Scientist: What is the target, and where does the binder sit?

Colleague: It is an NrdH-like glutaredoxin from Bantamvirus, possibly one domain of the protein. An 89-residue minibinder lies against a mostly helical site, using its first two helices and the loop between them. All structures and binding effects here are computed predictions, not measurements.

Scientist: The target sequence is: MSSPAVTVTVFSKPDEMCPQCRATKYWLRKRNIEFEYIDITVDEGALEKLKALGHLQAPVVELKDASGAQIDVWSGHKDTKLSQHFKK

The binder starts as: QQQQQQQQRMKIINEIMDLLFDIAELMPDLDDSELFSLVLNVIDNISREEVEKVKEEAKKLAAKLSPETQKKFIKKFEKMIKLFEKLLQ

Folding the sequences together gives this model.
């Protein structure tokens, strides 16, 4: 089996509106972790999805496995969560 | 007005973040995760105690740099400290 396909989605505001969003995207980019970026200030469907999960603050990071099942989700820049999932 | 004060505060915060990324570029091989977390804590909960935690972490990182890179780090970090002082006012 090749490397497991973990899908990382970052529901984010633009960097100038959200220092924690900027820091989370940097953390992932520095480690060459690919992610989908969704701007919740313009994507109404994404904002509605986040509200359905409870009023989470940006950024929201969602991890899914290859089948599309959610592995984890959290809000804010959380080094502990990031390190937990993406250690060497 | 309150809107103008919030915009000014956000501009200061963005300048702090720009400096933080400049500093990170000086040390691509070092783990900057704690520095980022501490700076974000200052932005969210500014106090002299939180600023001192940033200074302590910055000293640890700077000590691992060459003298030339250390000088560049210190110049950027001194600018960041001045911006923290503006947020404390």
């Amino acid at each position: 089996m090749s490397s497991p396909a973990v899908t990382v989605t970052v529901f984010s505001k633009p960097d100038e509106m959200c220092p924690q969003c900027r820091a989370t995207k940097y953390w992932l980019r520095k480690r060459n972790i690919e992610f989908e970026y969704i701007d919740i200030t313009v994507d109404e469907g994404a904002l509605e999805k986040l509200k359905a999960l409870g009023h989470l603050q940006a950024p929201v990071v969602e991890l899914k496995d290859a089948s599309g099942a959610q592995i984890d989700v959290w809000s804010g820049h959380k080094d502990t969560k990031l390190s937990q999932h993406f250690k060497k | 007005q309150q809107q103008q004060q919030q915009q000014q505060r956000m501009k200061i915060i963005n300048e702090i973040m720009d400096l933080l990324f400049d500093i990170a570029e000086l040390m691509p091989d070092l783990d900057d995760s704690e520095l980022f977390s501490l700076v974000l804590n200052v932005i969210d909960n500014i106090s002299r105690e939180e600023v001192e935690k940033v200074k302590e972490e910055a000293k640890k990182l700077a000590a691992k740099l060459s003298p030339e890179t250390q000088k560049k780090f210190i110049k950027k970090f001194e600018k960041m400290i001045k911006l923290f002082e503006k947020l404390l006012q």

The first step is M17E+D44S. What happens when binder M17, on helix 1, and D44, on helix 2, both change?

Colleague: M17 rests against target P19, and D44 hydrogen-bonds to target Q20. With the mutations, the modelled interface deteriorates, so the parent sequence stays. E17 still meets P19 and adds a salt bridge to target R22, while S44 keeps the Q20 bond. A charge beside proline's nonpolar ring may cost more than the bridge returns, though either mutation could be responsible.

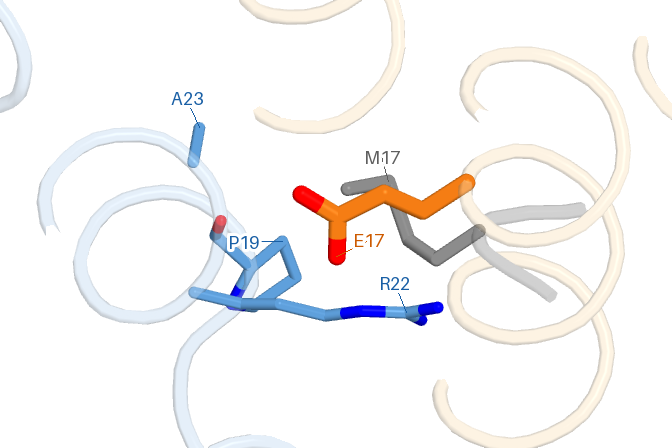
Binder M17E near target P19, R22 and A23, with the old side chain gray, the new one orange and target residues blue. Dashes in these pictures mark polar contacts in a single prediction; the discussion ignores those that don't recur across predictions.

Scientist: What about N14Y+D44T?

Colleague: N14, on helix 1, touches target E16 and hydrogen-bonds to its backbone; D44 bonds to target Q20. This pair is predicted to bind more weakly and is dropped. Y14 spreads over target D15, E16 and R22 and gains a backbone bond with R22, but the E16 bond goes, and T44 only grazes Q20. Those polar losses may outweigh the broader contact.

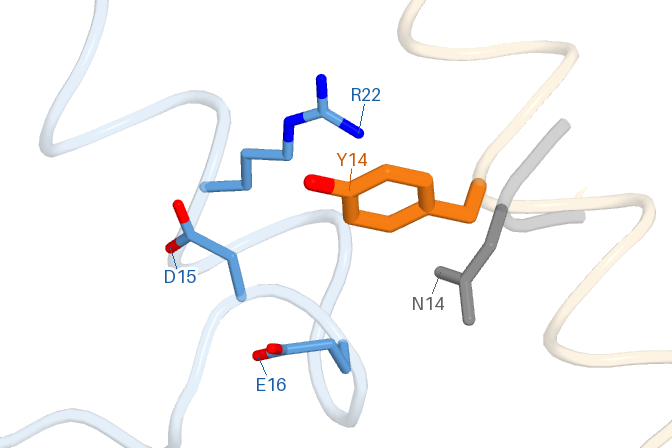
Binder N14Y with target D15, E16 and R22.

Scientist: And K79R, on binder helix 4?

Colleague: K79 has no lasting contact with the target. Predicted affinity is essentially unchanged, and the parent sequence stays. R79 makes no stable contact either, which probably explains it.

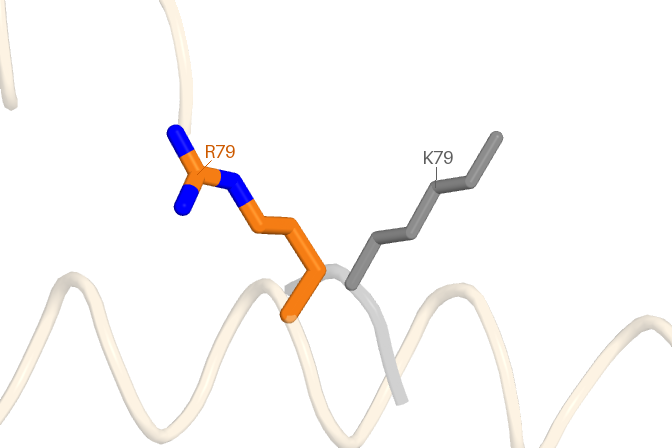
Binder K79R, with no target residue close enough to draw.

Scientist: What does F21I do?

Colleague: F21, on helix 1, lies against target R22 and Y26. The modelled interface improves, and F21I joins the parent sequence. I21 touches the same residues, while binder M17 now reaches target R22, binder F36 reaches target A23, and binder S33 rests against target D79. The smaller branched side chain may let its neighbours settle closer.

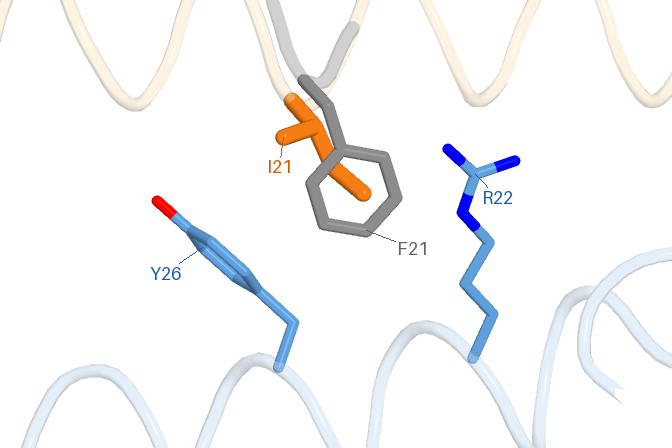
Binder F21I with target R22 and Y26.

Scientist: Next is M10R+A24F, both on helix 1.

Colleague: M10 starts out against target M17 and P19, and A24 sits by target Y26. Predicted affinity decreases, so neither is kept. R10 merely brushes target E16 and M17. F24 keeps Y26 and gains a backbone bond to target K30, but binder D32 loses its K30 bridge and binder S33 its bond to target W27. Lost nonpolar contact or crowding by the ring could each contribute.

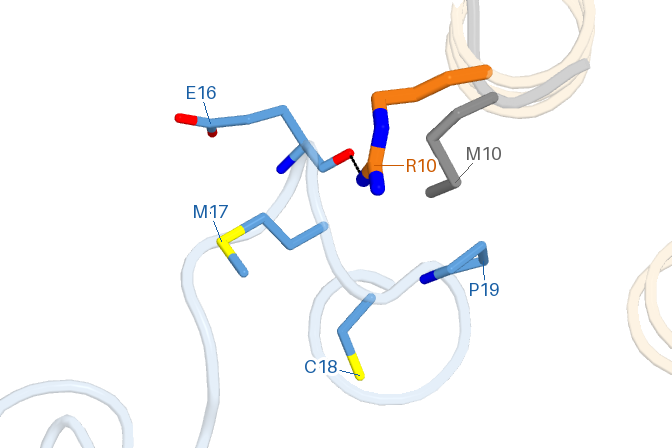
Binder M10R with target E16, M17, C18 and P19.

Scientist: How does D44Y fare?

Colleague: It replaces the aspartate that hydrogen-bonds to target Q20. The design is predicted to bind about as tightly as before, and the mutation is not retained. Y44 lies against target P19 and Q20, perhaps making up in surface contact for the lost bond.

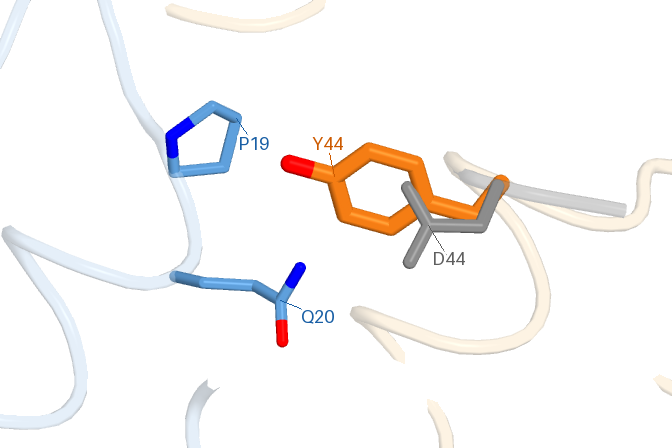
Binder D44Y with target P19 and Q20.

Scientist: And P28G, in the binder's loop?

Colleague: P28 makes only glancing contact with target K30. The modelled interface holds level, so proline stays. Both G28 and binder A24 form backbone bonds to K30, and binder D32 gains a bridge to target R31. These bring no net benefit, possibly because a more flexible loop costs more to order.

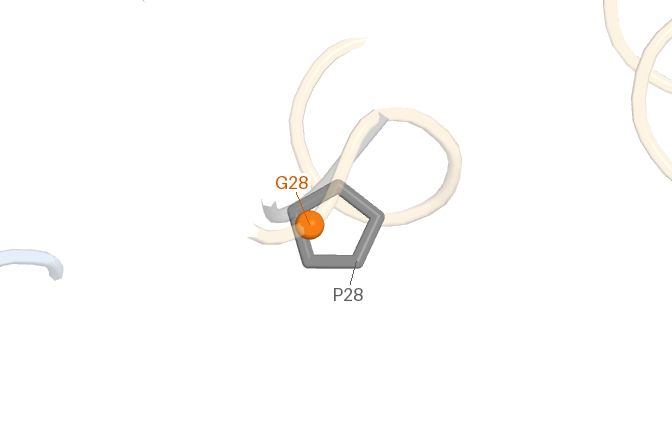
Binder P28G, with no target residue near enough to show.

Scientist: What follows from N14D+E25L?

Colleague: On helix 1, N14 bonds to the backbone of target E16, and E25 bonds to target Y26. Predicted affinity decreases sharply, and the pair is discarded. D14 gains a bridge to target R22 but loses the backbone bond, and L25 hardly meets Y26. Binder D31 also loses its bridge to target R31, and binder S33 its bond to target W27. Aspartate lacks asparagine's donor group and puts a negative charge beside E16, which may matter, but its share cannot be separated from that of E25L.

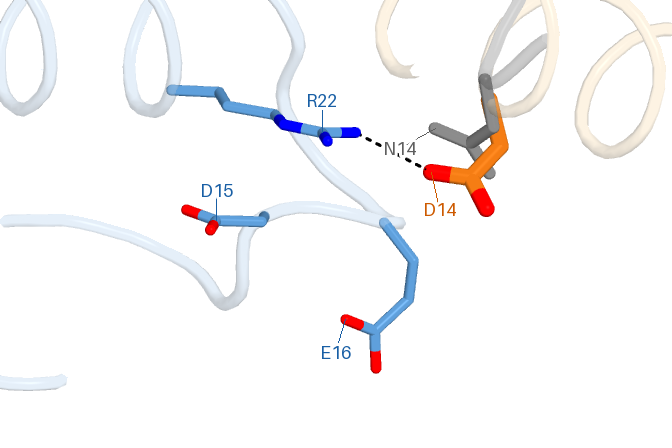
Binder N14D with target D15, E16 and R22.

Scientist: What about M17E alone?

Colleague: In the current parent sequence, binder M17 contacts target P19 and R22. The mutant is predicted to bind far more weakly and is not kept. No reliable binding arrangement emerges, so there are no new contacts to describe. Together with the first step, this suggests the position needs nonpolar contact more than a charge complementary to R22.

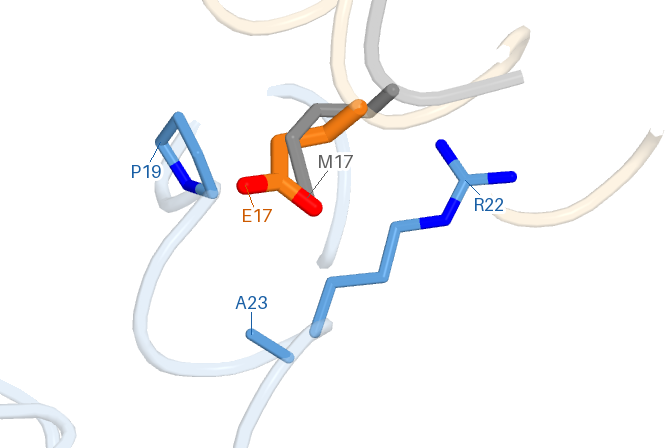
Binder M17E with target P19, R22 and A23.

Scientist: Then D18F+D32N?

Colleague: D18, on helix 1, forms a salt bridge with target R22, and D32, on helix 2, forms one with target K30. The modelled interface deteriorates severely, leaving the parent sequence in place. The binder's placement becomes too uncertain to read contacts from. Removing both negative charges opposite basic residues is a plausible cause.

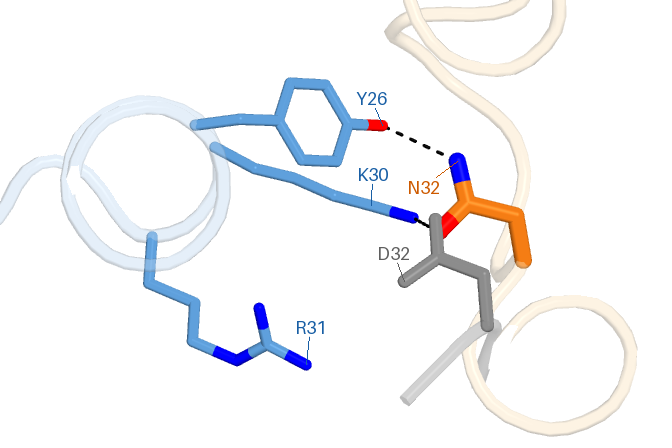
Binder D32N with target Y26, K30 and R31.

Scientist: What does D18S do by itself?

Colleague: It changes the aspartate paired with target R22. Predicted affinity decreases, so D18 stays. S18 still hydrogen-bonds to R22, but a neutral hydroxyl probably cannot replace the attraction between opposite charges.

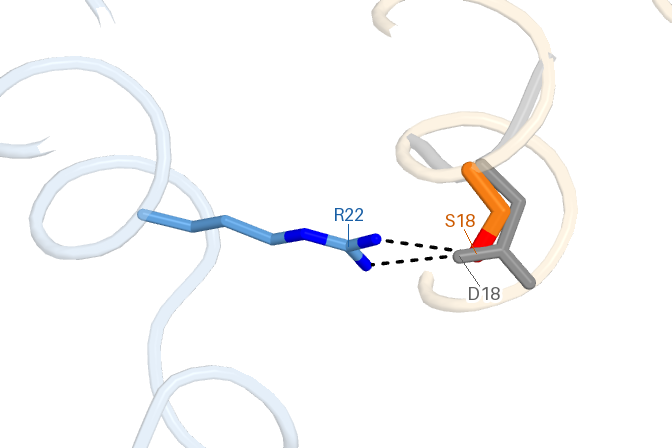
Binder D18S with target R22.

Scientist: And D18E+A24Q?

Colleague: D18 bridges to target R22, and A24 touches target Y26. This version is predicted to bind much more weakly and is set aside. E18 scarcely contacts R22 despite keeping the charge. Q24 touches Y26 and bonds to target K30, but binder I21 loses R22, binder D31 loses its target R31 bridge, and binder S33 its target W27 bond. Glutamate may be too long for the bridge, or glutamine may shift the binder.

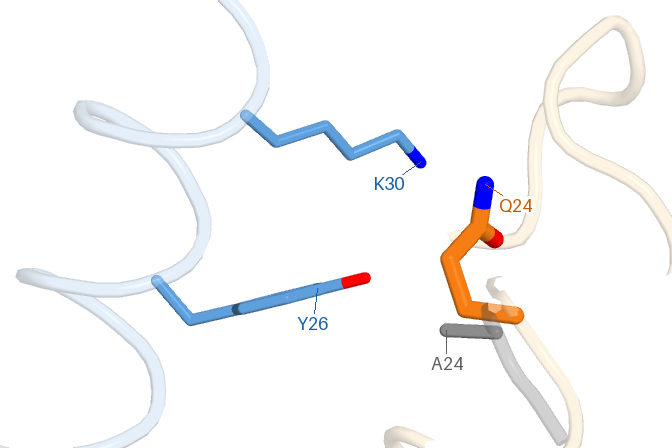
Binder A24Q with target Y26 and K30.

Scientist: How about M17L+S37G?

Colleague: Binder M17 lies against target P19 and R22, while S37, on helix 2, bonds to target D79. The modelled interface deteriorates, and neither mutation carries forward. L17 keeps both contacts, but G37 nearly loses touch with D79. Binder M10 and N14 stop resting against target M17 and E16, although new bridges form to target R31 and K87. Leucine's shape, the lost hydroxyl or glycine's tendency to loosen helices could be responsible.

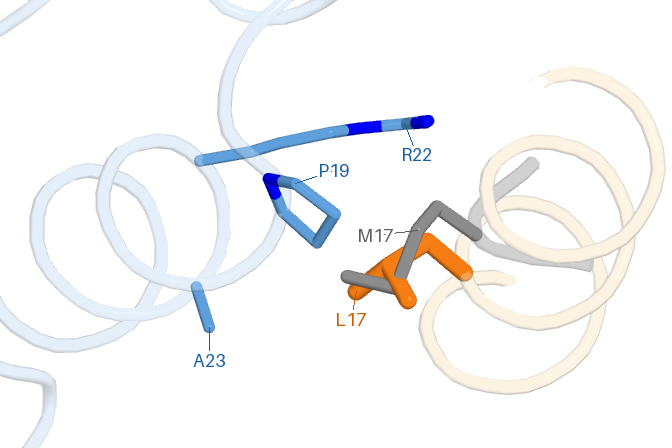
Binder M17L with target P19, R22 and A23.

Scientist: Back in the binder's loop, what does L30F do?

Colleague: L30 only skims target K30. Predicted affinity stays about the same, so leucine remains. F30 bonds to K30 through the backbone, which needs no particular side chain.

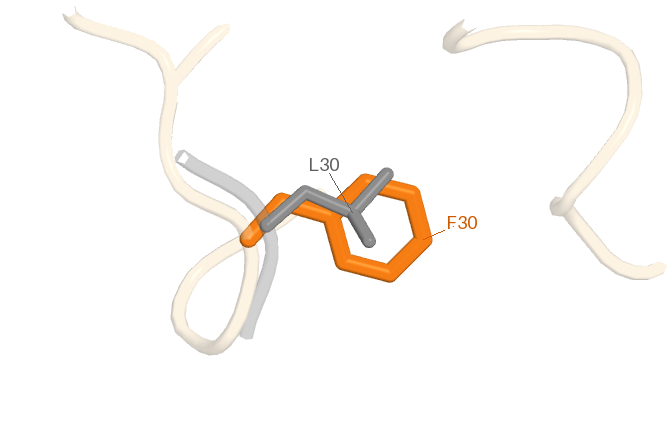
Binder L30F, with no target residue within drawing range.

Scientist: And L30A?

Colleague: Replacing that same lightly touching leucine leaves the modelled interface much as it was, and the parent sequence stands. A30 also makes the backbone bond to target K30. Since large and small residues fare alike, this side chain probably contributes little.

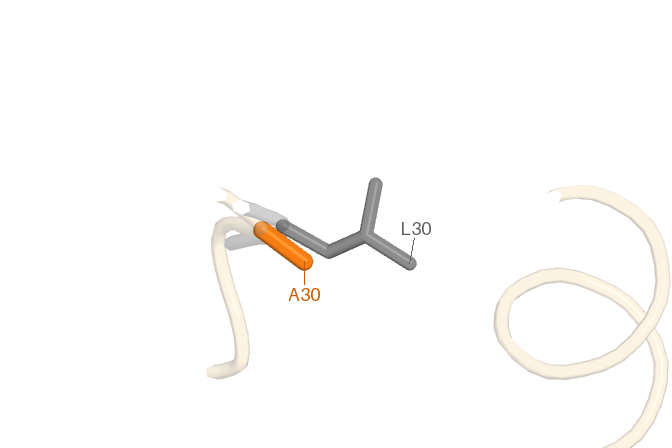
Binder L30A, with no target residue close enough to appear.

Scientist: What happens with D32E+F36I, on helix 2?

Colleague: D32 bridges to target K30, and F36 rests against target A23 and Y26. The design is predicted to bind more tightly, and both mutations enter the parent sequence. E32 bridges to target K30 and R31 and lies along Y26 and K30. I36 keeps Y26 and trades A23 for target H77. Binder S33 gains a bond to R31, though it and binder S37 lose contacts with target D79. Glutamate's reach and isoleucine's compactness may both help; neither is tested alone.

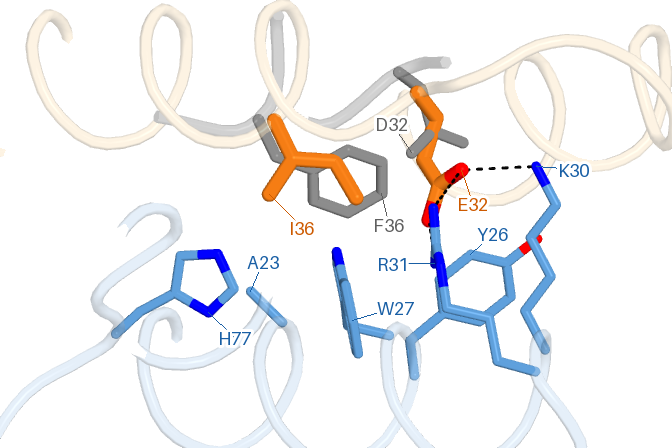
Binder D32E+F36I with target A23, Y26, W27, K30, R31 and H77.

Scientist: And M27L+L38D?

Colleague: M27, in the loop, just grazes target K30, and L38, on helix 2, has no persistent target contact. There is no appreciable change in predicted affinity, so the pair is not adopted. L27 gains a backbone bond to K30 as binder L30 loses one, and D38 stays out of contact. Binder E32 loses its contact with target Y26, while binder E34 no longer sits near the like-charged target D79. These changes may cancel.

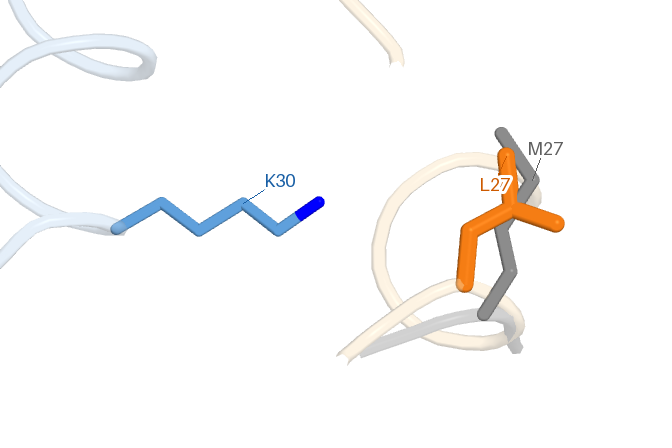
Binder M27L with target K30.

Scientist: Which design is best overall?

Colleague: The one carrying F21I+D32E+F36I. It is predicted to bind far more tightly than the start, with a confidently modelled interface.

Its sequence is: QQQQQQQQRMKIINEIMDLLIDIAELMPDLDESELISLVLNVIDNISREEVEKVKEEAKKLAAKLSPETQKKFIKKFEKMIKLFEKLLQ

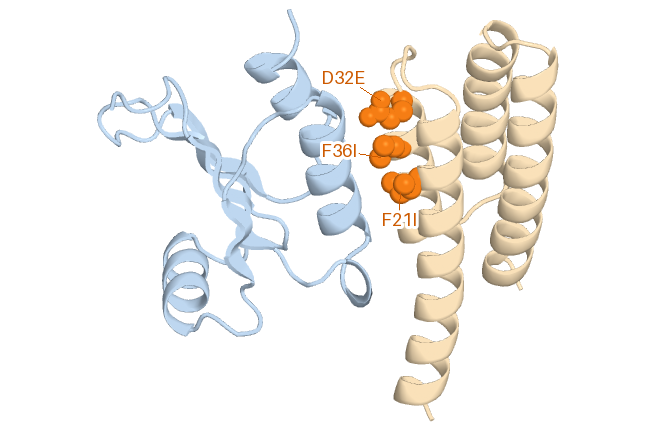
The final complex, with the target pale blue, the binder pale orange and side chains that differ from the start as orange spheres.

Scientist: So what does this target want from a binder?

Colleague: The predictions favor nonpolar contact around target P19 and Y26, supported by well-placed acids. Binder M17 and L40 cover P19, while I21, A24 and I36 meet Y26. Isoleucine is favored over phenylalanine at binder position 21 and, in combination with E32, at 36. Binder D18 pairs with target R22, E32 with target K30 and R31, and D31 with target R31 and K87. Binder N14, E25 and S33 add hydrogen bonds to target E16, Y26 and W27, respectively.

The predictions argue most directly against glutamate at binder position 17 and serine at 18. They also counsel caution about replacing binder M10, N14 or E25, or enlarging A24, although that evidence comes from paired mutations. Binder positions 28, 30, 44 and 79 tolerate the single mutations tried without predicted gain. An extra salt bridge is not enough by itself, since several designs gain one while the modelled interface deteriorates.